The target is a bacterial antibiotic biosynthesis monooxygenase.

Target sequence: MDLRPVSKGIGIIILVIDGGAGQLPNVIGIGVEHMYVATNRIKVKKGFGKDMEELFRSRGEVAKEPGFIDFELWQQEGVDEHEEYLVVSRWESEEHHNQWTRSDSFKAAHSGPPTDYIMGRGEFSSYQIRLAYPAEK

Starting nanobody, numbered sequentially along the chain: QVQLQESGGGLVQPGGSLRLSCAASGFTISEYNMSWVRQAPGEGREWVSTIFDEDGDTYYADSVKGRFTIARDNVKNTLYLLMDSLKSDDTAVYYCARSENYFFVNYYWGQGTQVTVSS

Predicted structure:
Amino acid sequence: MDLRPVSKGIGIIILVIDGGAGQLPNVIGIGVEHMYVATNRIKVKKGFGKDMEELFRSRGEVAKEPGFIDFELWQQEGVDEHEEYLVVSRWESEEHHNQWTRSDSFKAAHSGPPTDYIMGRGEFSSYQIRLAYPAEK
Amino acid sequence: QVQLQESGGGLVQPGGSLRLSCAASGFTISEYNMSWVRQAPGEGREWVSTIFDEDGDTYYADSVKGRFTIARDNVKNTLYLLMDSLKSDDTAVYYCARSENYFFVNYYWGQGTQVTVSS
């Protein structure tokens, strides 16, 4: 059975399941085990959403890190008194994410001036992807 | 409740030294990245230094590198900034800040302590 990553950038890695009860005939379902998603929910002063987006546009060095899969910045709709974003990054494992947070690249990115338009604390969460189902063509 | 209280500022002559302290309560200082940030009159805030929670690695702004040392005492739950060879350009309010271990966040700030370098 020859299974390889079918798409980079959608955050899904199809893992080879070998032997035992894990053997699959022709198609392994989307193998999301061990994929780690880190999110940070950030409130931004009204009027500064584009500044927030530009800050993240300049953070491309993370894309070179081992185990990095992809990154998205989501703007929450329907918020009137501020602007709100969810920073979403996907990693092959929690260990890869944690190796990045200890890296010189991470430390350099987090050793600069404070971002005055960010309101309060970000809200960090982590997830395992249990099912993903890409669109059919 | 998370609190940060800076102290140790004062008036000092050029070339002098000071040690700033930041007493932390409500959290364990070694579990977070900790920073010093300063603000001169009429200026925006300027990052000074960060000490990282996992390995204790330290980073400094070019303007202070070689003159300032960030340190922490995990028993006293206190962050320090040792400032040597002070210049008039170092005059500012100095703030202790707790940073997150992940993307792009600056959260808890102390009230600040004034450092004035003047002849």

All structures and binding outcomes here are computed predictions, not measurements.

## Variant 1

Val105, in the binder's CDR3 loop, has no steady contact with the target. Would V105P be a step backward?

Prediction: No, a step forward, and this becomes the baseline. Pro105 rests against target Gly112, Pro113 and Thr115, and its backbone hydrogen-bonds to Thr115. Proline restricts backbone motion, so it may hold CDR3 in a suitable shape.

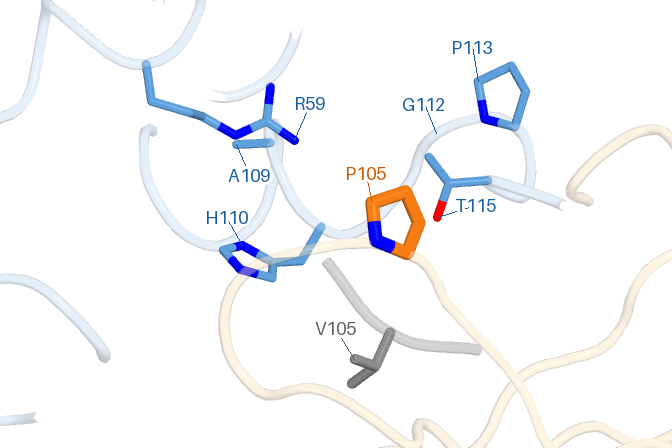
V105P with the old binder overlaid on the new pose, showing the old side chain in gray, the new in orange, and target residues including Gly112, Pro113 and Thr115 in blue. Dashes in these pictures mark polar contacts in a single prediction; only those that persist from model to model count as bonds in the text.

## Variant 2

Binder Phe52, in CDR2, touches target Lys107. In CDR3, Phe104 lies among target Ile42, Met52, Leu55, Arg59 and Ile118, Asn106 hydrogen-bonds to Ile118, and Tyr107 touches Pro114. Does F52L+F104Y+N106D+Y107F make the association less stable?

Prediction: Yes, far less stable, and the baseline stays. The binder cannot be placed reliably. A new hydroxyl and charge beside a largely nonpolar patch may be costly.

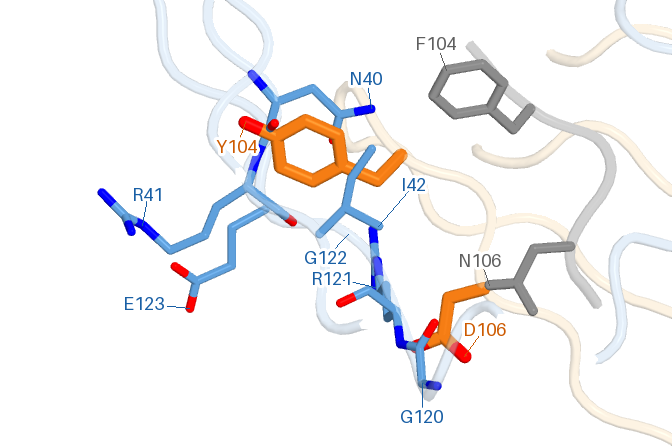
F104Y and N106D overlaid on the earlier design's pose, near target Asn40, Ile42 and Arg121.

## Variant 3

Binder Tyr32, in CDR1, hydrogen-bonds to target Arg121. Phe103 sits against target Arg59, Phe71, Trp100 and Phe106, while Phe104 occupies the nonpolar patch. Does Y32S+F103H+F104W weaken or strengthen binding?

Prediction: It weakens binding and is set aside. With no dependable model of the complex, contacts cannot explain the loss.

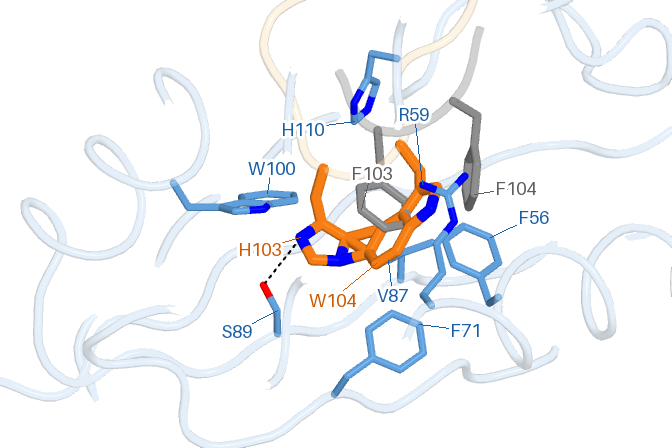
F103H and F104W near target Phe56, Arg59, Phe71 and Trp100.

## Variant 4

In CDR3, Glu100 touches target Arg121 and pairs with the backbone of Gly122, while Asn106 bonds to the backbone of target Ile118. You need a binder at least as good as the baseline. Does E100G+N106T clear that bar?

Prediction: No, it falls far short and is dropped. Its placement is uncertain, though glycine may leave the loop too flexible.

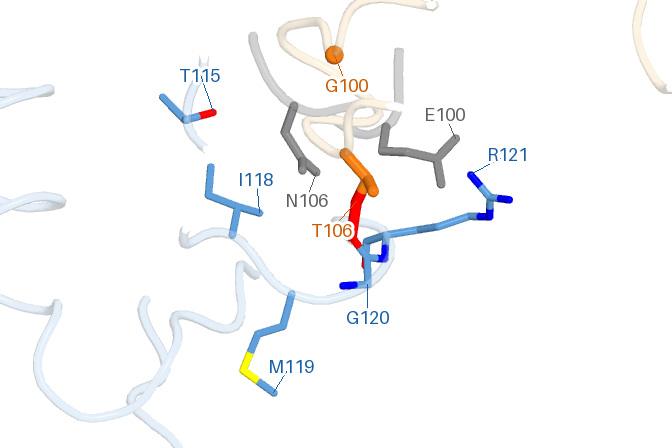
E100G and N106T near target Ile118, Gly120 and Arg121.

## Variant 5

Binder Phe52 touches target Lys107, Glu54 in CDR2 forms a salt bridge with target Arg102, and Pro105 lies along the target loop around Pro113. What does F52Q+E54G+P105I mean for binding?

Prediction: Greatly reduced binding, so the baseline holds. No trustworthy arrangement emerges. An aromatic contact, a salt bridge and the proline's restraint all go at once, and any could matter.

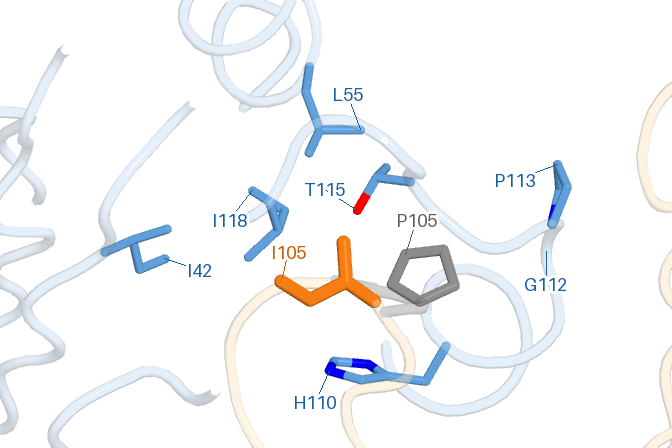
P105I near target Gly112, Pro113 and Thr115.

## Variant 6

Tyr102, in CDR3, touches target Asn40, Phe106 and Phe124, and its backbone hydrogen-bonds to His110. Would Y102Q be a step backward?

Prediction: No, more like standing still, and the baseline keeps tyrosine. Gln102 retains the contact with target Phe106 and the backbone bond, suggesting that the ring is dispensable.

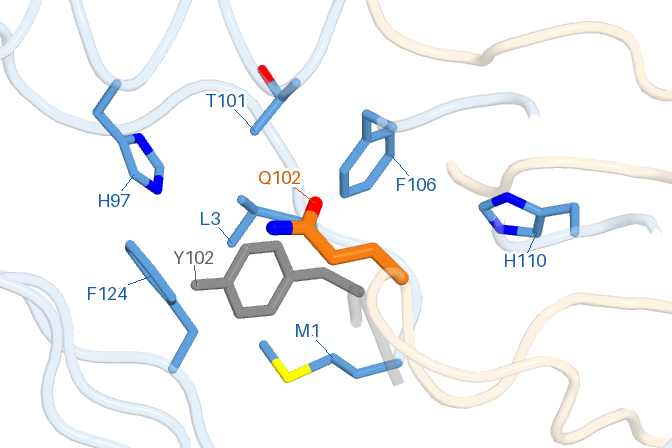
Y102Q near target Phe106, His110 and Phe124.

## Variant 7

Binder Glu54 pairs with target Arg102, and Phe103 occupies the pocket lined by target Phe71 and Trp100. Does E54F+F103W make the association less stable?

Prediction: No, it becomes more stable, and both mutations are kept. Phe54 lies against target Arg102. Trp103 meets target Asn40, Phe56, Phe71, Val87 and Trp100, and its backbone bonds to Arg59. The larger ring may fill this aromatic pocket better, though neither mutation is tested alone.

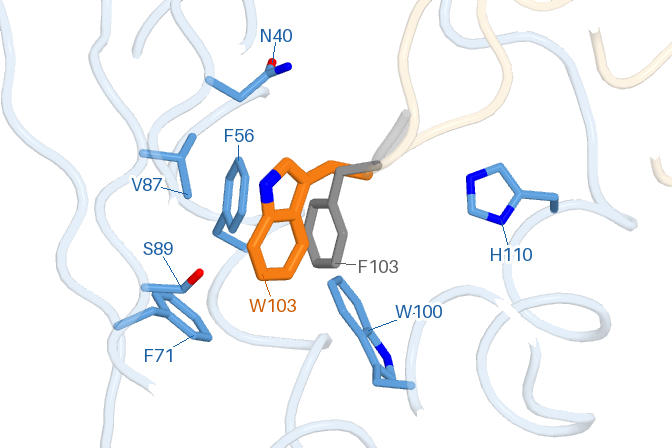
F103W among target Phe56, Phe71, Val87 and Trp100.

## Variant 8

In CDR2, Phe52 and Tyr59 touch target Lys107, and Tyr59 hydrogen-bonds to target Asp104. In CDR3, Asn101 only grazes the target, and Tyr107 rests on its Pro114. Does F52W+Y59N+N101I+Y107N weaken or strengthen binding?

Prediction: It weakens binding, and the baseline stays. Trp52 adds target Phe106 and His110, and Ile101 meets Ile42 and Arg121, but the new asparagines make little contact. Losing the tyrosines may outweigh the gains.

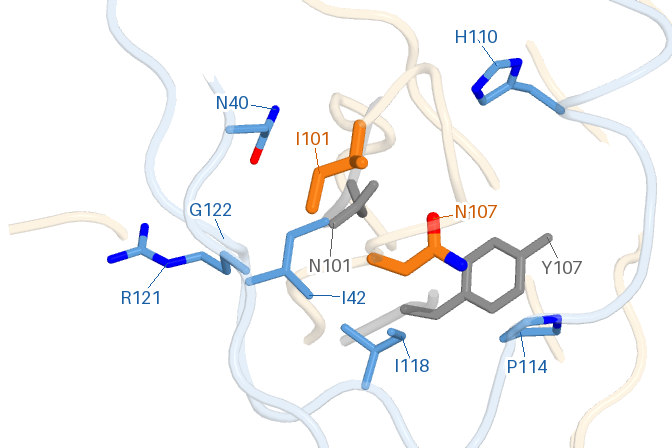
N101I and Y107N near target Ile42, Pro114 and Arg121.

## Variant 9

Binder Phe52, Asp55 and Tyr59 gather around target Lys107, with Asp55 forming a salt bridge. Is F52W+D55I+Y59D at least as good as the baseline?

Prediction: No, it falls far short and is discarded. Trp52 again spreads its contacts, but Ile55 trades the salt bridge for contact with target Arg102. Asp59 loses the hydrogen bond to target Asp104 and may repel that acid.

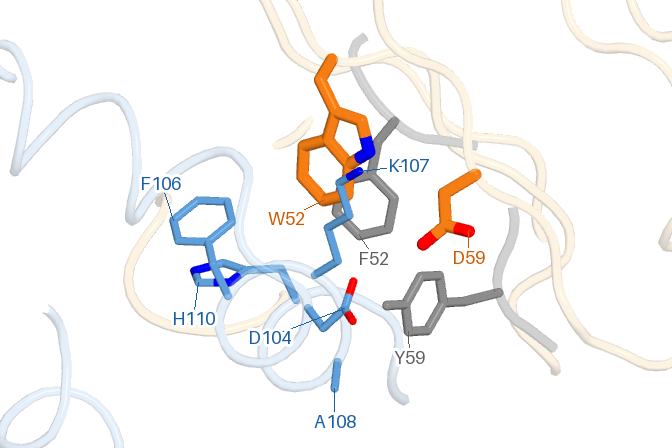
F52W and Y59D near target Asp104, Lys107 and His110.

## Variant 10

Binder Phe54 touches target Arg102, Tyr102 hydrogen-bonds to target His97, and Asn106 bonds to the backbone of target Gly120. How would you sum up the effect of F54V+Y102P+N106S?

Prediction: Reduced binding, so nothing is kept. Val54 still touches target Arg102, and Pro102 and Ser106 stay at the interface, but the bonds to His97 and Gly120 disappear, which may contribute.

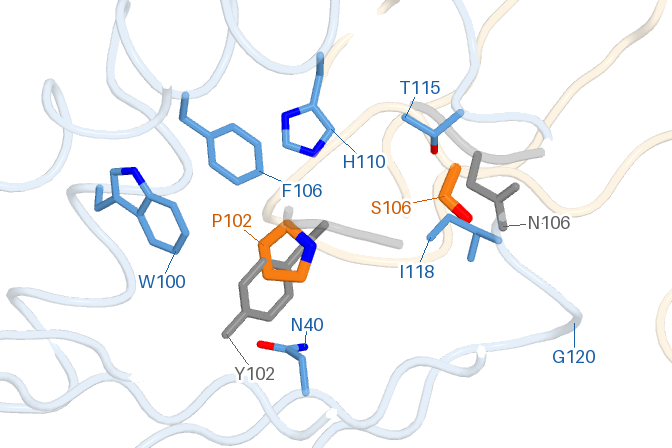
Y102P and N106S near target Trp100, Phe106, Ile118 and Gly120.

## Variant 11

In CDR3, Ser99 has no steady partner, Tyr102 lies among target aromatics, Phe104 touches target Leu55, Phe56, Arg59 and Ile118, and Asn106 bonds to target Gly120. Would S99L+Y102Q+F104P+N106T be a step backward?

Prediction: No, a step forward, and all four join the baseline. The binder shifts position. Leu99 meets target His110, Gln102 touches Asn40 and Phe124, Pro104 contacts Ile42, Met52 and Ile118, and Thr106 lies against Arg121 and bonds to Gly122. Binder Thr50 gains a bond to the His110 backbone. The gain may come from reseating the whole loop.

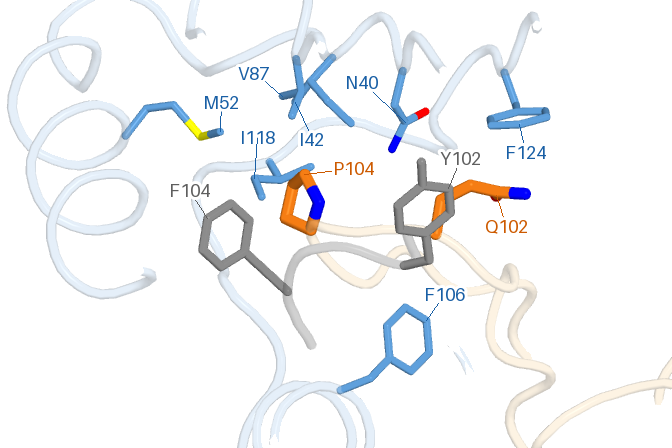
Y102Q and F104P near target Asn40, Ile42, Met52 and Phe124.

## Variant 12

Binder Pro105 now rests on target His110. Does the reversion P105V make the association less stable?

Prediction: Yes, less stable, so proline stays. Valine also touches His110, but the salt bridge from binder Arg45 to target Asp116 is among the contacts lost elsewhere. As in variant 1, proline seems to help through loop shape.

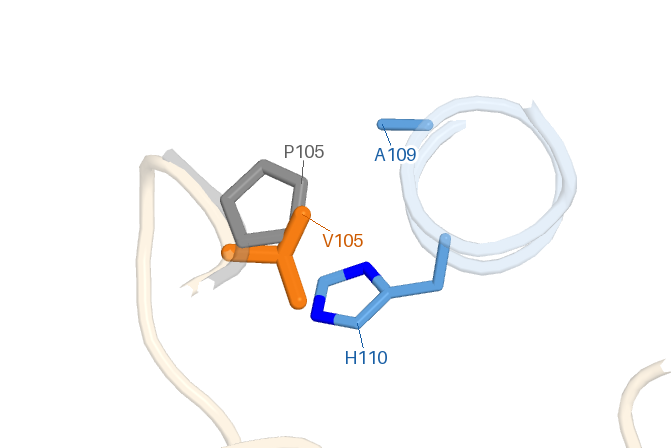
P105V beside target Ala109 and His110.

## Variant 13

Glu31, in CDR1, makes no lasting contact with the target. Does E31D weaken or strengthen binding?

Prediction: It weakens binding, and glutamate stays. Asp31 has no steady partner either. Contacts change elsewhere, including loss of binder Thr50's bond, but nothing local explains the result.

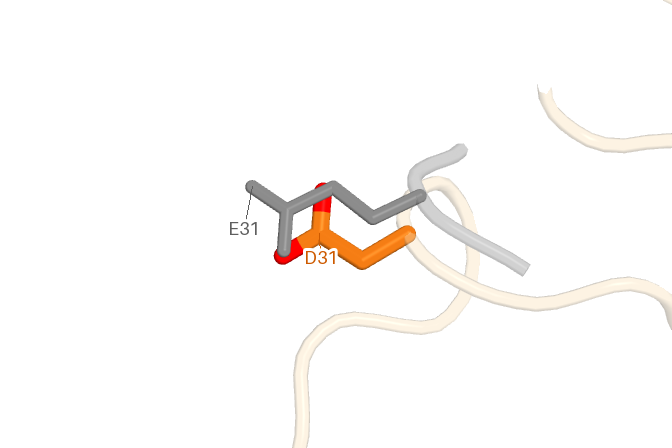
E31D, with no target residue close enough to draw.

## Variant 14

In CDR2, Thr50 bonds to the backbone of target His110 and Asp55 pairs with Lys107. Binder Gln102 touches target Asn40 and Phe124. Does T50H+D55W+Q102Y at least match the baseline?

Prediction: No, it falls far short and is dropped. The binding geometry is unresolved. Tyrosine and glutamine are about equal in variant 6, so the bulky CDR2 replacements are likelier causes, although the binder has since shifted.

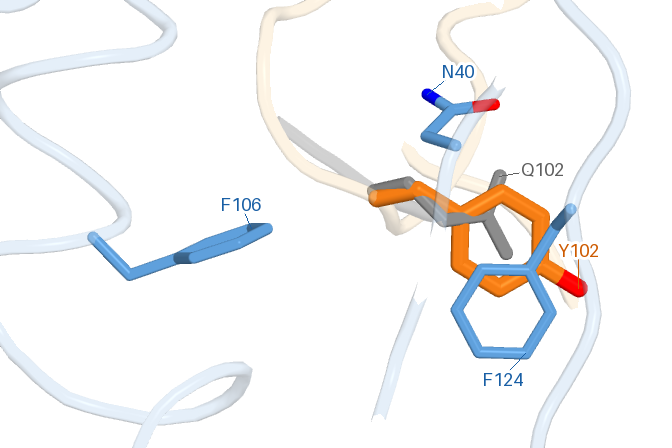
Q102Y near target Asn40, Phe106 and Phe124.

## Variant 15

Binder Thr106 lies against target Arg121 and bonds to the backbone of Gly122. What is the consequence of T106N?

Prediction: Greatly reduced binding, so threonine stays. Asn106 keeps those contacts and even adds a bond to target Asn40, but binder Trp103 loses target Met52 and Leu55. In this version of the loop, branched threonine may help position its neighbours.

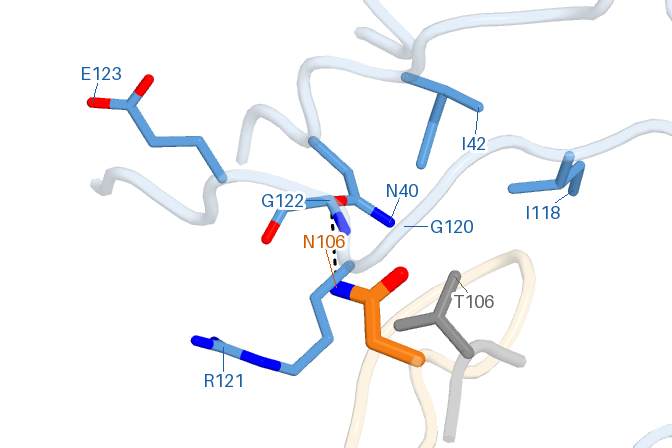
T106N near target Asn40, Arg121 and Gly122.

## Variant 16

Ser35, in CDR1, brushes target His110, and binder Asp55 pairs with Lys107. In CDR3, Tyr107 and Tyr108 rest on target Pro114 and Arg121, respectively. Would S35E+D55G+Y107R+Y108N be a step backward?

Prediction: Yes, binding worsens, and the baseline holds. Glu35 remains peripheral and Arg107 still meets target Pro114. Gly55 loses the salt bridge and Asn108 scarcely reaches target Arg121, both plausible costs.

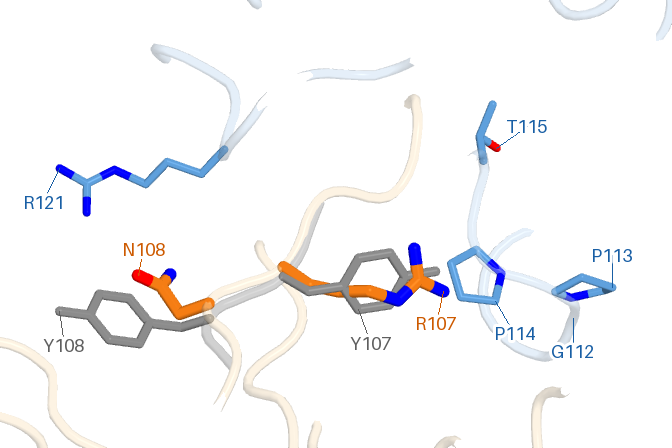
Y107R and Y108N near target Pro114 and Arg121.

## Variant 17

Binder Gln102 touches target Asn40 and Phe124, Trp103 fills the aromatic pocket, and Pro104 meets target Ile42, Met52 and Ile118. Does Q102F+W103F+P104F make the association less stable?

Prediction: Yes, far less stable, and it is set aside. Each phenylalanine finds nonpolar partners, yet binder Trp47, Thr50 and Thr106 lose contacts with target Pro113, His110 and Arg121, respectively. The rings may fit locally while unseating the wider interface.

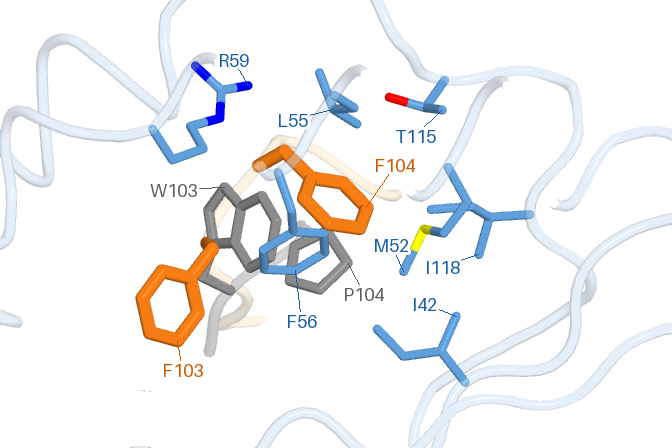
W103F and P104F near target Met52, Leu55, Phe56 and Ile118.

## Variant 18

Asn33 in CDR1 and Thr58 in CDR2 have no steady target partners, while binder Glu100 touches target Arg121. Does N33P+T58A+E100N weaken or strengthen binding?

Prediction: It strengthens binding, and all three are kept. Pro33 and Ala58 still lack steady contacts. Asn100 bonds through its backbone to target His110 and also bonds to the backbone of Arg121, as binder Thr106 now does. This network may explain the gain, but E100N is not tested alone.

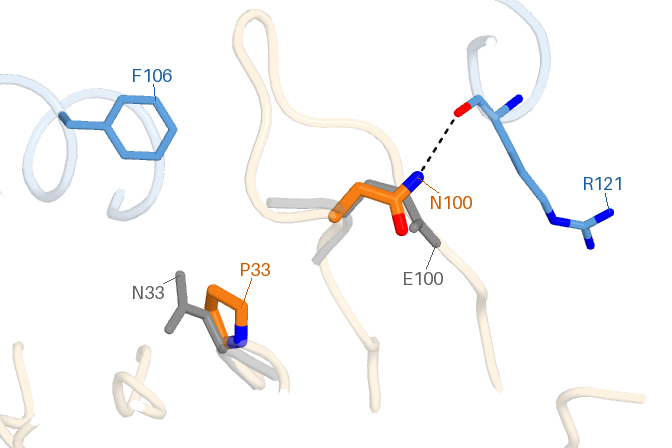
E100N and N33P with target Phe106 and Arg121.

## What the target favors

Variant 18 is the best design, with predicted binding far better than at the start. It carries N33P+E54F+T58A+S99L+E100N+Y102Q+F103W+F104P+V105P+N106T.

Final sequence: QVQLQESGGGLVQPGGSLRLSCAASGFTISEYPMSWVRQAPGEGREWVSTIFDFDGDAYYADSVKGRFTIARDNVKNTLYLLMDSLKSDDTAVYYCARLNNQWPPTYYWGQGTQVTVSS

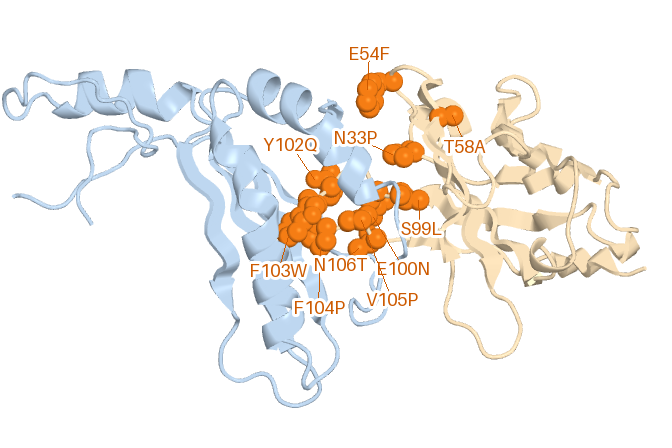
The whole final complex, with the target in pale blue, the binder in pale orange and side chains that differ from the start as orange spheres.

The predictions favor a CDR3 that places a large aromatic, Trp103, in the target pocket lined by Phe56, Phe71, Val87 and Trp100. Single mutations give the clearest support to binder Pro105, to Thr106 in the reshaped loop and, for unclear reasons, to Glu31. Trp103 itself, nonpolar Leu99, hydrogen-bonding Asn100 and compact Pro104 are favored only as members of groups. Position 102 accepts glutamine in place of a ring.

Around that core, the favored designs hold target Lys107 with the acids Asp55 and Asp57 and the aromatics Phe52 and Tyr59, while small, polar Thr50 bonds to target His110. Binder Tyr107 and framework Val37, Arg45, Trp47 and Trp109 cover the target loop from Ser111 to Pro114.

The predictions disfavor combinations that remove Asp55, strip away the flanking tyrosines or crowd the CDR3 tip with phenylalanines. Added local contacts are a poor guide when the rest of the interface loosens.